# Minibinder design against the transcriptional regulator CymR

The target is CymR, a helix-turn-helix transcriptional regulator from an unclassified Candidatus Hydrogenedentes organism; the sequence used may cover only one domain. Its binding site is a largely helical surface that mixes hydrophobic and aromatic side chains with a few charged ones. The starting design, a 79-residue minibinder, met it with its first two helices. All structures and binding effects described here are computed predictions, not measurements.

Target sequence: MQITGKCDYACRAMLELALRYELNTPVSAQLIAEQREIPEKYLTHILLQLKRAKLITSLRGAQGGYMLLRAPDAITLAEIIEAVEGSLSSQYGSKDSDLHIFWQEIAQKTRDVLARYTLASMLDFTLKSNMFHI

Starting design: QALSAADRAALAAARSARLWFRQIKRFAIANGLSPEQRAEFDAIEREINRKFYRLLNAQGLSDDELEELIDEEEEEERQ

Folding the sequences together gives this model.
């Protein structure tokens, strides 16, 4: 099992929405796909997963699109990963095993570390890394 | 000593957790993980590894079974 293309595309979509957060206007799926080089066949499903996780909302109509539901500094890498890969707890062990408590503790520790890294810090890292590219 | 179905499931879960956690760690590093957060991931990885080897030793697996499981994991990760 890999955490790879799907999580990467989800982070790219979230970064585009974060970049435009202060504009307070919806961002079309087409714009997200074009700006972040996300294949359209994956983007629709990823946006649905992010919406189900309550990280984004959609607005209908000709001026519709997607928006973040929370500020970028209130959205974490842990939440983005869990939106597209499922709960971190579901990645570890059977719930009926004697080790259930151990694996739940591991999942919680992992979530806690990932929760200290925000979409705002991810955006800042990306902008500093690319500031000299046109 | 033969492994029960429960023992095999516990070992499989621990092996899967090791592989999955390495991928999370690599992904987090690629997204700008701080040195402090990296140290926390390393500590979690050590807990997972310690549990995995404890299960292997306490369940009576032979040295050959231990080596085969580890070798299979490393080779399968290559492709």
């Amino acid at each position: 099992m890999q955490i790879t293309g799907k999580c990467d595309y989800a982070c790219r979509a979230m970064l585009e929405l974060a970049l435009r957060y202060e504009l307070n206007t919806p961002v079309s799926a087409q714009l997200i796909a074009e700006q972040r080089e996300i294949p359209e066949k994956y983007l629709t499903h990823i946006l649905l997963q992010l919406k189900r996780a309550k990280l984004i909302t959609s607005l209908r109509g000709a001026q519709g699109g997607y928006m973040l539901l929370r500020a970028p500094d209130a959205i974490t890498l842990a939440e983005i990963i869990e939106a597209v890969e499922g709960s971190l707890s579901s990645q570890y062990g059977s719930k009926d095993s004697d080790l259930h408590i151990f694996w739940q503790e591991i999942a919680q520790k992992t979530r806690d570390v990932l929760a200290r890294y925000t979409l705002a810090s991810m955006l800042d890292f990306t902008l500093k890394s690319n500031m000299f590219h046109i | 000593q033969a492994l029960s179905a429960a023992d095999r499931a516990a070992l499989a879960a621990a092996r899967s957790a090791r592989l999955w956690f390495r991928q999370i760690k690599r992904f987090a590093i690629a997204n700008g993980l701080s040195p402090e957060q990296r140290a926390e991931f390393d500590a979690i990885e050590r807990e997972i590894n310690r549990k995995f080897y404890r299960l292997l030793n306490a369940q009576g697996l032979s040295d050959d079974e231990l080596e085969e499981l580890i070798d299979e994991e490393e080779e399968e990760e290559r492709q």

Mutations always refer to the binder. Each trial was built on and compared with the parent, the best design up to that point.

## 1. A13V/I48M

A13, in binder helix 1, only grazed the target's G93 and W103, while I48, in helix 2, packed against W103 and I106. The pair was predicted to destabilize the complex and was dropped. V13 reached the target's Y92 and M48 added F102, but binder K51 lost the target's L99. The larger side chains may have disturbed their neighbours' fit.

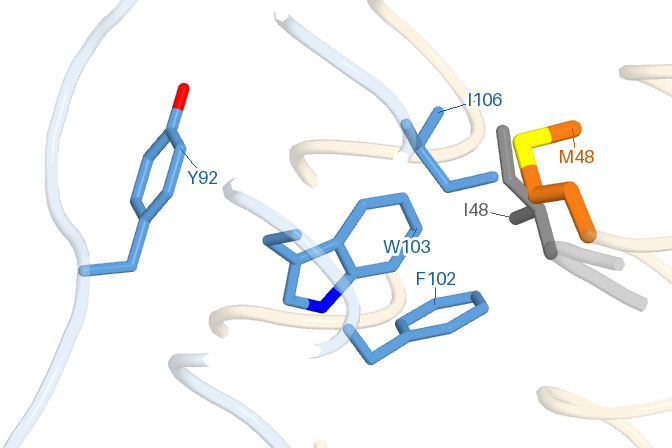
I48M with target Y92, F102, W103 and I106; in close-ups, the old side chain is gray, the new one orange and target residues blue. These views use one predicted model apiece and draw its polar contacts as dashes; the text follows the consensus of the predictions, so the two can differ.

## 2. F27W/A30I

F27, in helix 1, sat among the target's C7, D8, C11, L77 and I81, and A30 brushed F125. Computed binding fell sharply, so the starting design remained the parent. The variant could not be placed reliably on the target. Added bulk on successive helical turns may have been too much for this patch.

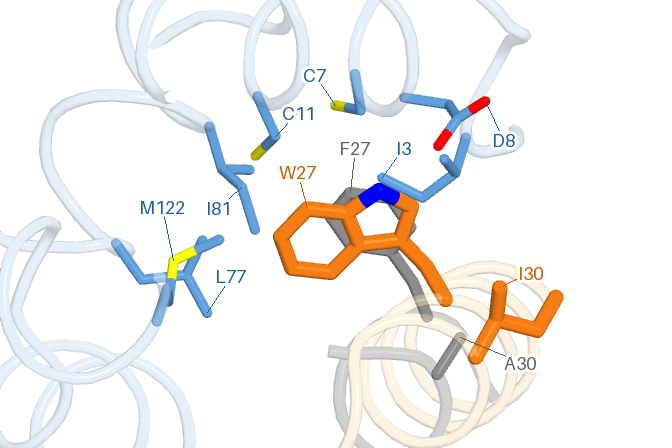
F27W/A30I with target C7, D8, C11, L77, I81 and M122.

## 3. F21Y/F27W

F21, in helix 1, rested on the target's T110, and F27 occupied the patch around C7 and C11. These mutations were predicted to diminish binding greatly and were discarded. Again no dependable binding mode emerged. F27W was common to this trial and the previous one, which suggests that tryptophan was too large there, although it was never tested alone.

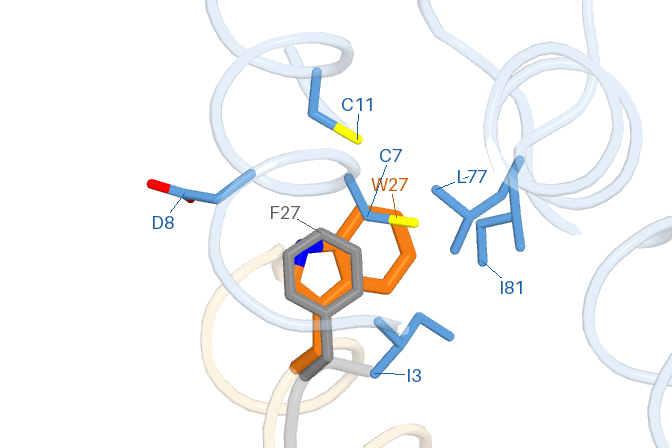
F27W with target I3, C7, D8, C11, L77 and I81.

## 4. A30V/I48V

A30 lay at the edge of the target's F125, and I48 contacted W103 and I106. The prediction was a strongly destabilized complex, and the parent stood. V30 still only skimmed F125, while the shorter V48 lost W103 and several neighbouring contacts disappeared. Since methionine at 48 had also fared poorly, isoleucine's shape may suit this spot, but both variants carried a second mutation.

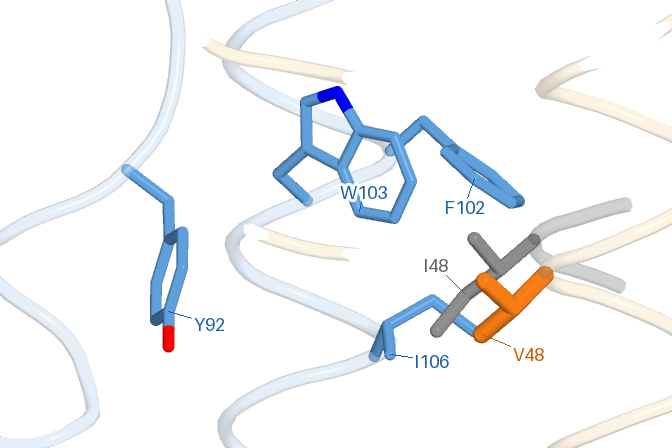
I48V with target Y92, F102, W103 and I106.

## 5. A9R/F21H

A9, in helix 1, had no lasting contact with the target, whereas F21 touched T110. Computed binding went up, and this design became the parent. H21 packed against the target's Y92 and hydrogen-bonded to it; binder I48 also reached Y92, and binder F41 took up T110. Histidine's polar ring plausibly suited the tyrosine hydroxyl. R9 made no persistent contact, though an indirect contribution could not be excluded.

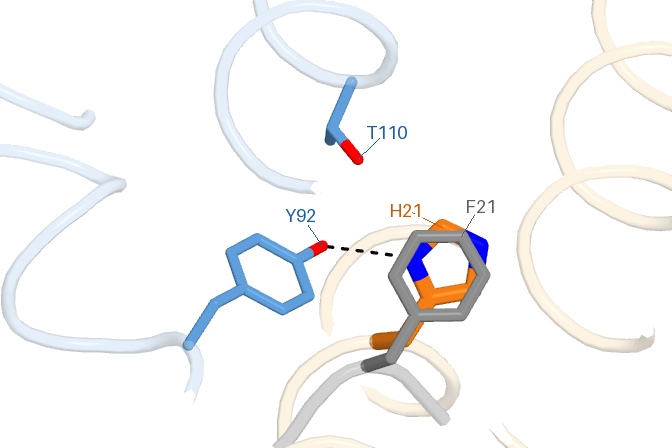
F21H with target Y92 and T110.

## 6. F27P/I44Y

In the new parent, F27 lay against the target's C7, D8 and C11, and I44, in helix 2, against I106 and K109. A large drop in computed binding ruled this pair out. Its position on the target was uncertain. Proline removes both the aromatic ring and a backbone hydrogen-bond donor, so it may have distorted helix 1; tyrosine may also have crowded position 44.

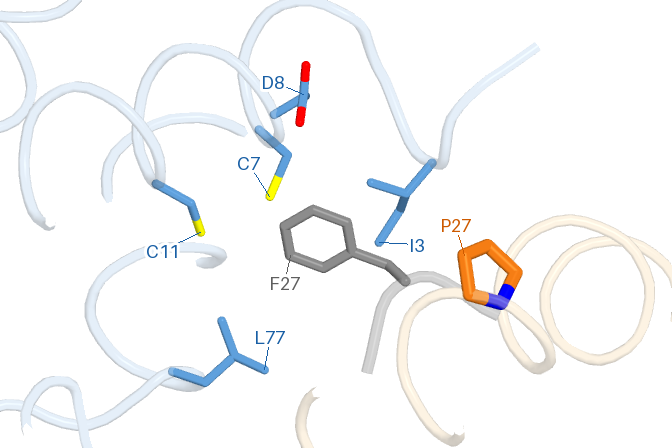
F27P laid onto the parent's pose, with target I3, C7, D8, C11 and L77.

## 7. F27N/F41K

Both phenylalanines were at the interface: F27 by the target's C7, D8 and C11, and F41, in helix 2, on T110, V113 and L114. Replacing them was predicted to destabilize the complex severely, and the parent was kept. No trustworthy arrangement was found. Burying an amide and a charge against mostly nonpolar surfaces would probably be costly.

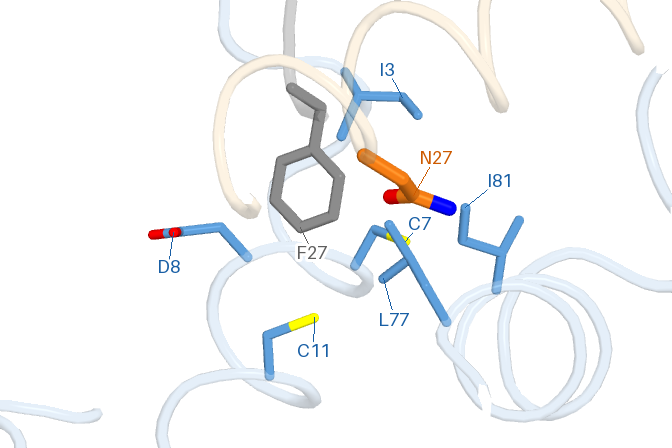
F27N laid onto the parent's pose, with target I3, C7, D8, C11, L77 and I81.

## 8. I24M/A28R

In helix 1, I24 contacted the target's I81 and L114, and A28 just reached L77. Computed binding went down, so neither mutation was retained. M24 exchanged I81 for I3, R28 found no steady partner, and binder N31 lost its backbone hydrogen bond to the target's Y117. A long, charged side chain may have been ill suited to the space near L77.

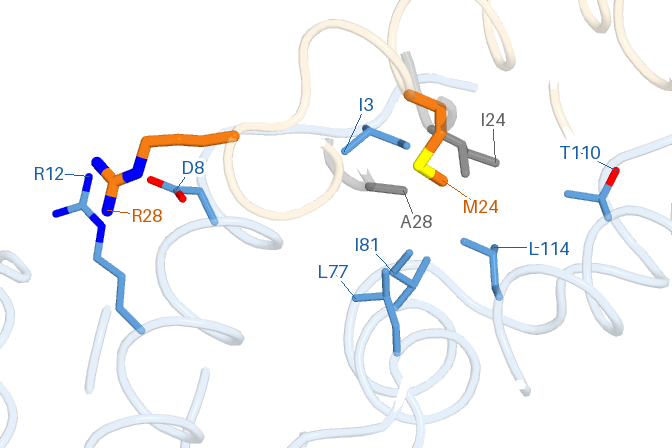
I24M/A28R with target I3, L77, I81 and L114.

## 9. Q23K/A28R

Q23, in helix 1, leaned on the target's I3, and A28 was marginally in touch with L77. This combination was predicted to diminish binding and was set aside. K23 contacted the target's T4 and formed a salt bridge with E85, but binder H21 lost its packing on Y92 and binder F41 lost L114. R28 was again unpartnered, making it a suspect in both declines.

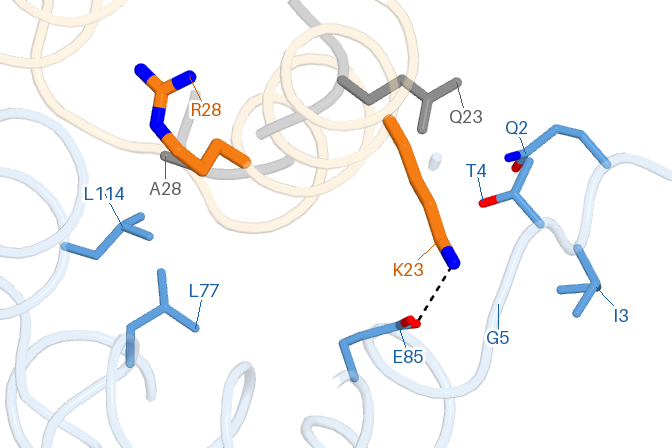
Q23K/A28R with target I3, T4, L77 and E85.

## 10. I24Y/E47R

I24 touched the target's I81 and L114, while E47, in helix 2, packed on I106 and formed a salt bridge with K109. The complex was predicted to be destabilized, leaving the parent in place. Y24 spread over the target's I3, I81, L88 and Y92, and binder W20 lost Y92 and E85. R47 paired with the target's E105 but sat near the like-charged K109. Crowding, repulsion or both could account for the decline.

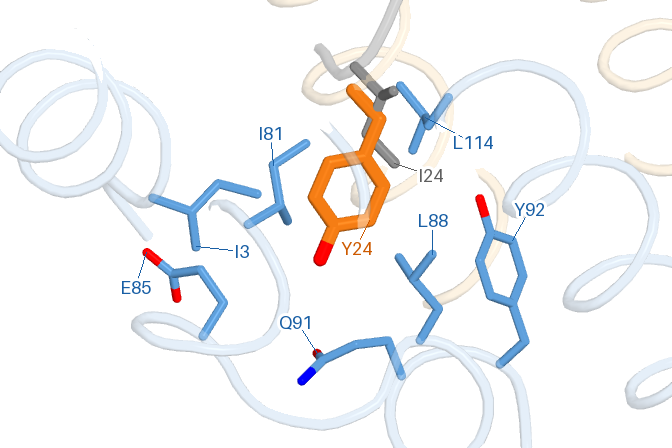
I24Y with target I3, I81, L88, Y92 and L114.

## 11. G32A/K51R

G32, in the loop after helix 1, made a backbone hydrogen bond to the target's Y117; K51, in helix 2, lay along L99 and F102. Computed binding decreased, and the pair was not kept. R51 had the same partners as lysine. A32 kept its bond and added packing on Y117 and F125, but binder N31 lost its own bond to Y117. The turn may have depended on glycine's backbone freedom.

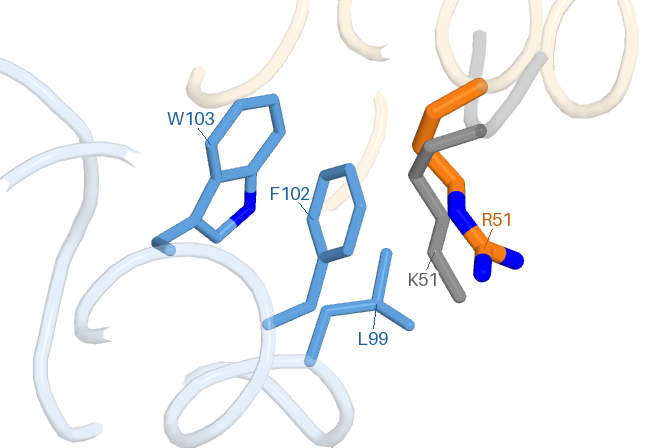
K51R with target L99, F102 and W103.

## 12. Q37M/E47Y

Q37, in helix 2, contacted the target's V113, and E47 rested on I106 while pairing with K109. The mutations were predicted to diminish binding markedly, and both were abandoned. M37 moved to the target's R116 and Y117. Y47 hydrogen-bonded to E105 and packed on E105, I106 and K109, but the salt bridge was gone, and binder H21 lost Y92 entirely. Those losses may have outweighed the new packing.

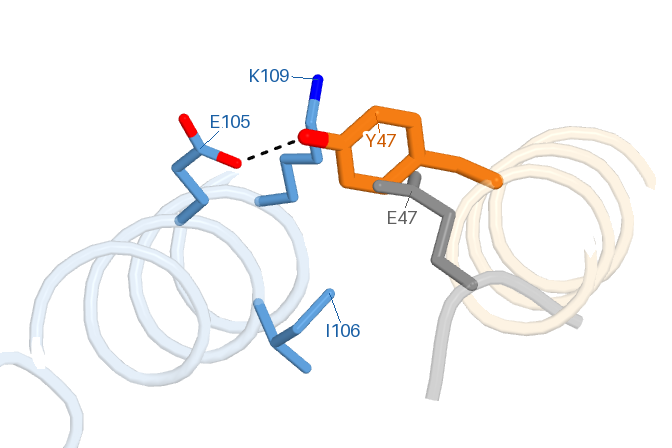
E47Y with target E105, I106 and K109.

## 13. W20F/N31M

In helix 1, W20 lay against the target's I3, E85, Q91 and Y92, and N31 made a backbone hydrogen bond to Y117. The pair was predicted to stabilize the complex and joined A9R/F21H in a new parent. F20 exchanged the acidic E85 for L88, plausibly a better match for a nonpolar ring. M31 kept the backbone bond and added packing on C11 and M122. The gain could not be assigned to either alone.

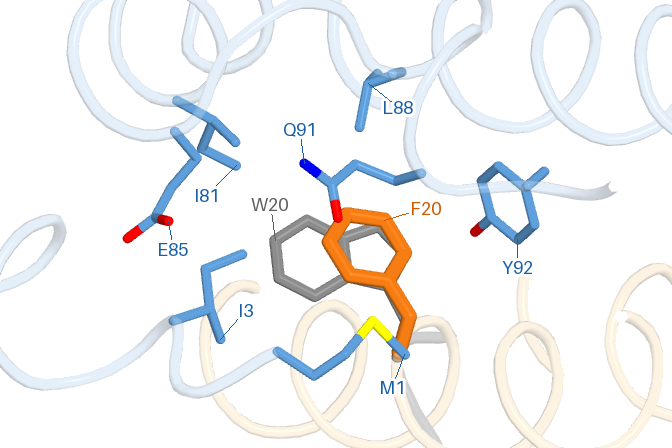
W20F with target I3, E85, L88, Q91 and Y92.

## 14. A17I/E40L

A17, in helix 1, touched the target's Y92 and W103; E40, in helix 2, contacted V113 and formed a salt bridge with R116. Computed binding was essentially unchanged, and the parent stayed. I17 had the same partners as alanine, while L40 kept V113 without the salt bridge. Either that ion pair contributed little, or added hydrophobic packing offset its loss.

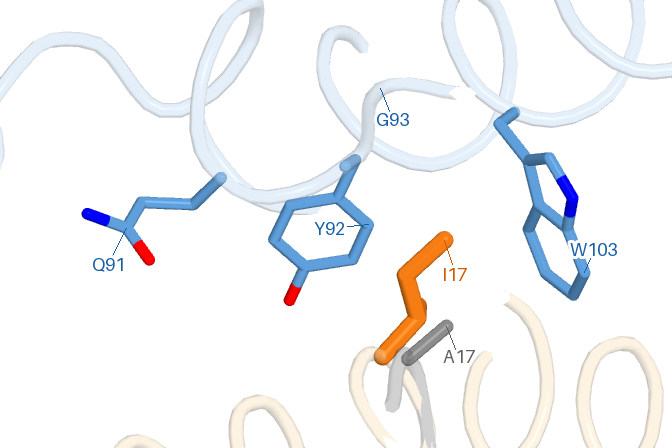
A17I with target Q91, Y92, G93 and W103.

## 15. Q23E/M31Q

Q23 rested on the target's I3, and M31 combined packing on C11 and M122 with the backbone bond to Y117. Predicted binding held about level, so the parent was retained. E23 only skirted the target's N-terminus. Q31 shifted to L77 and kept the backbone bond. This suggested that methionine was not essential at 31, and that W20F may have mattered more in trial 13.

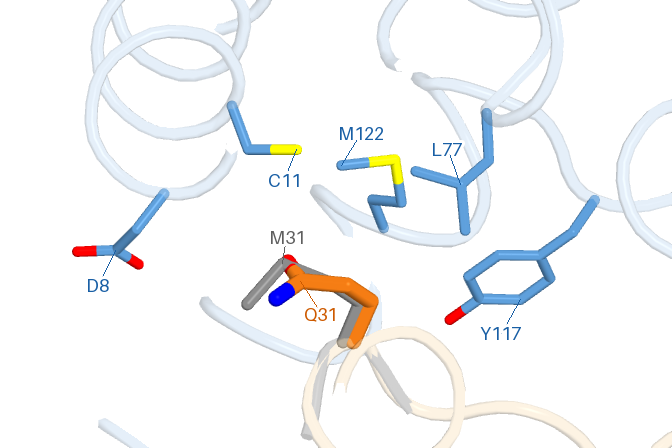
M31Q with target C11, L77, Y117 and M122.

## 16. Q37L/F41M

Q37 touched the target's V113, and F41 covered T110, V113 and L114. Together the mutations were predicted to boost binding, and both were kept. L37 contacted V113, R116 and Y117, M41 preserved phenylalanine's partners, and binder I44 gained T110. Leucine may have covered this surface better than glutamine, while flexible methionine may have let helix 2 settle against it.

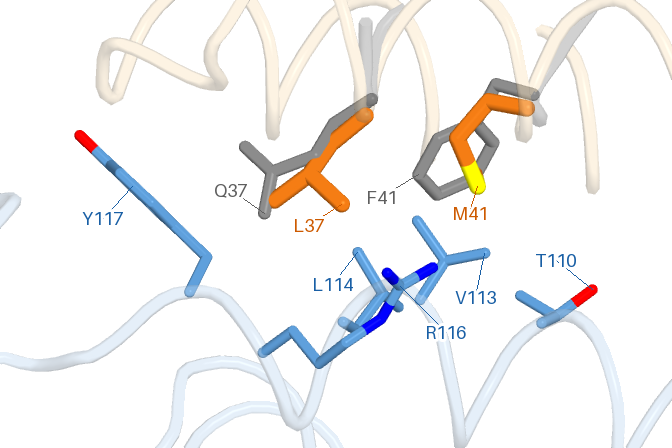
Q37L/F41M with target T110, V113, L114, R116 and Y117.

## The resulting design

The best design carried A9R/W20F/F21H/N31M/Q37L/F41M. Its computed binding was far better than that of the start, and its interface was predicted with confidence.

Final sequence: QALSAADRRALAAARSARLFHRQIKRFAIAMGLSPELRAEMDAIEREINRKFYRLLNAQGLSDDELEELIDEEEEEERQ

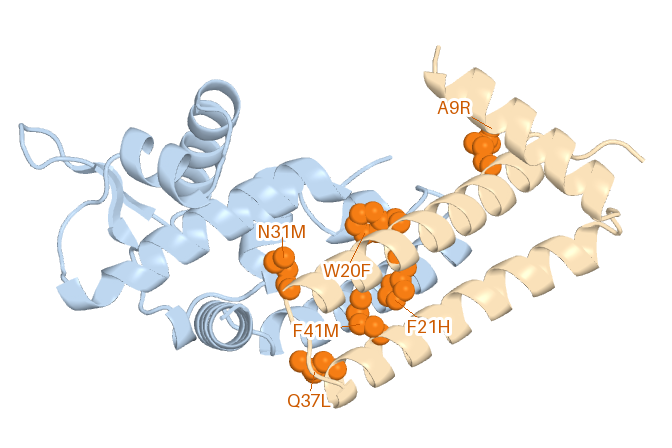
The final complex, with the target pale blue, the binder pale orange and side chains that differ from the start as orange spheres.

## What the target wants from a binder

Because mutations came in pairs, these preferences are inferences. On binder helix 1, the predictions favored phenylalanine at 27 against the target's C7, D8, C11 and I81; every variant that replaced it lost a reliable binding mode. They also favored phenylalanine at 20 near I3, L88 and Y92, a hydrogen-bonding histidine at 21 beside Y92, and isoleucine at 24. Binder residue 31 and G32 held the target's Y117 through their backbones, with methionine or glutamine acceptable at 31.

On helix 2, the predictions favored aliphatic side chains: L37 and M41 around the target's V113, and I44 and I48 along I106, with I48 also reaching W103. Binder E47 supplied an acid opposite K109, and binder K51 lay along L99, F102 and W103. Binder positions 17, 23 and 40 appeared to allow some variation.

The predictions argued against extra bulk at binder positions 24, 27, 28 and 30, proline within helix 1, charge at 28 or 41, and replacing G32, E47 or I48. New contacts often came at the expense of existing ones, so the computed results favored a close fit that preserved the neighbouring interactions.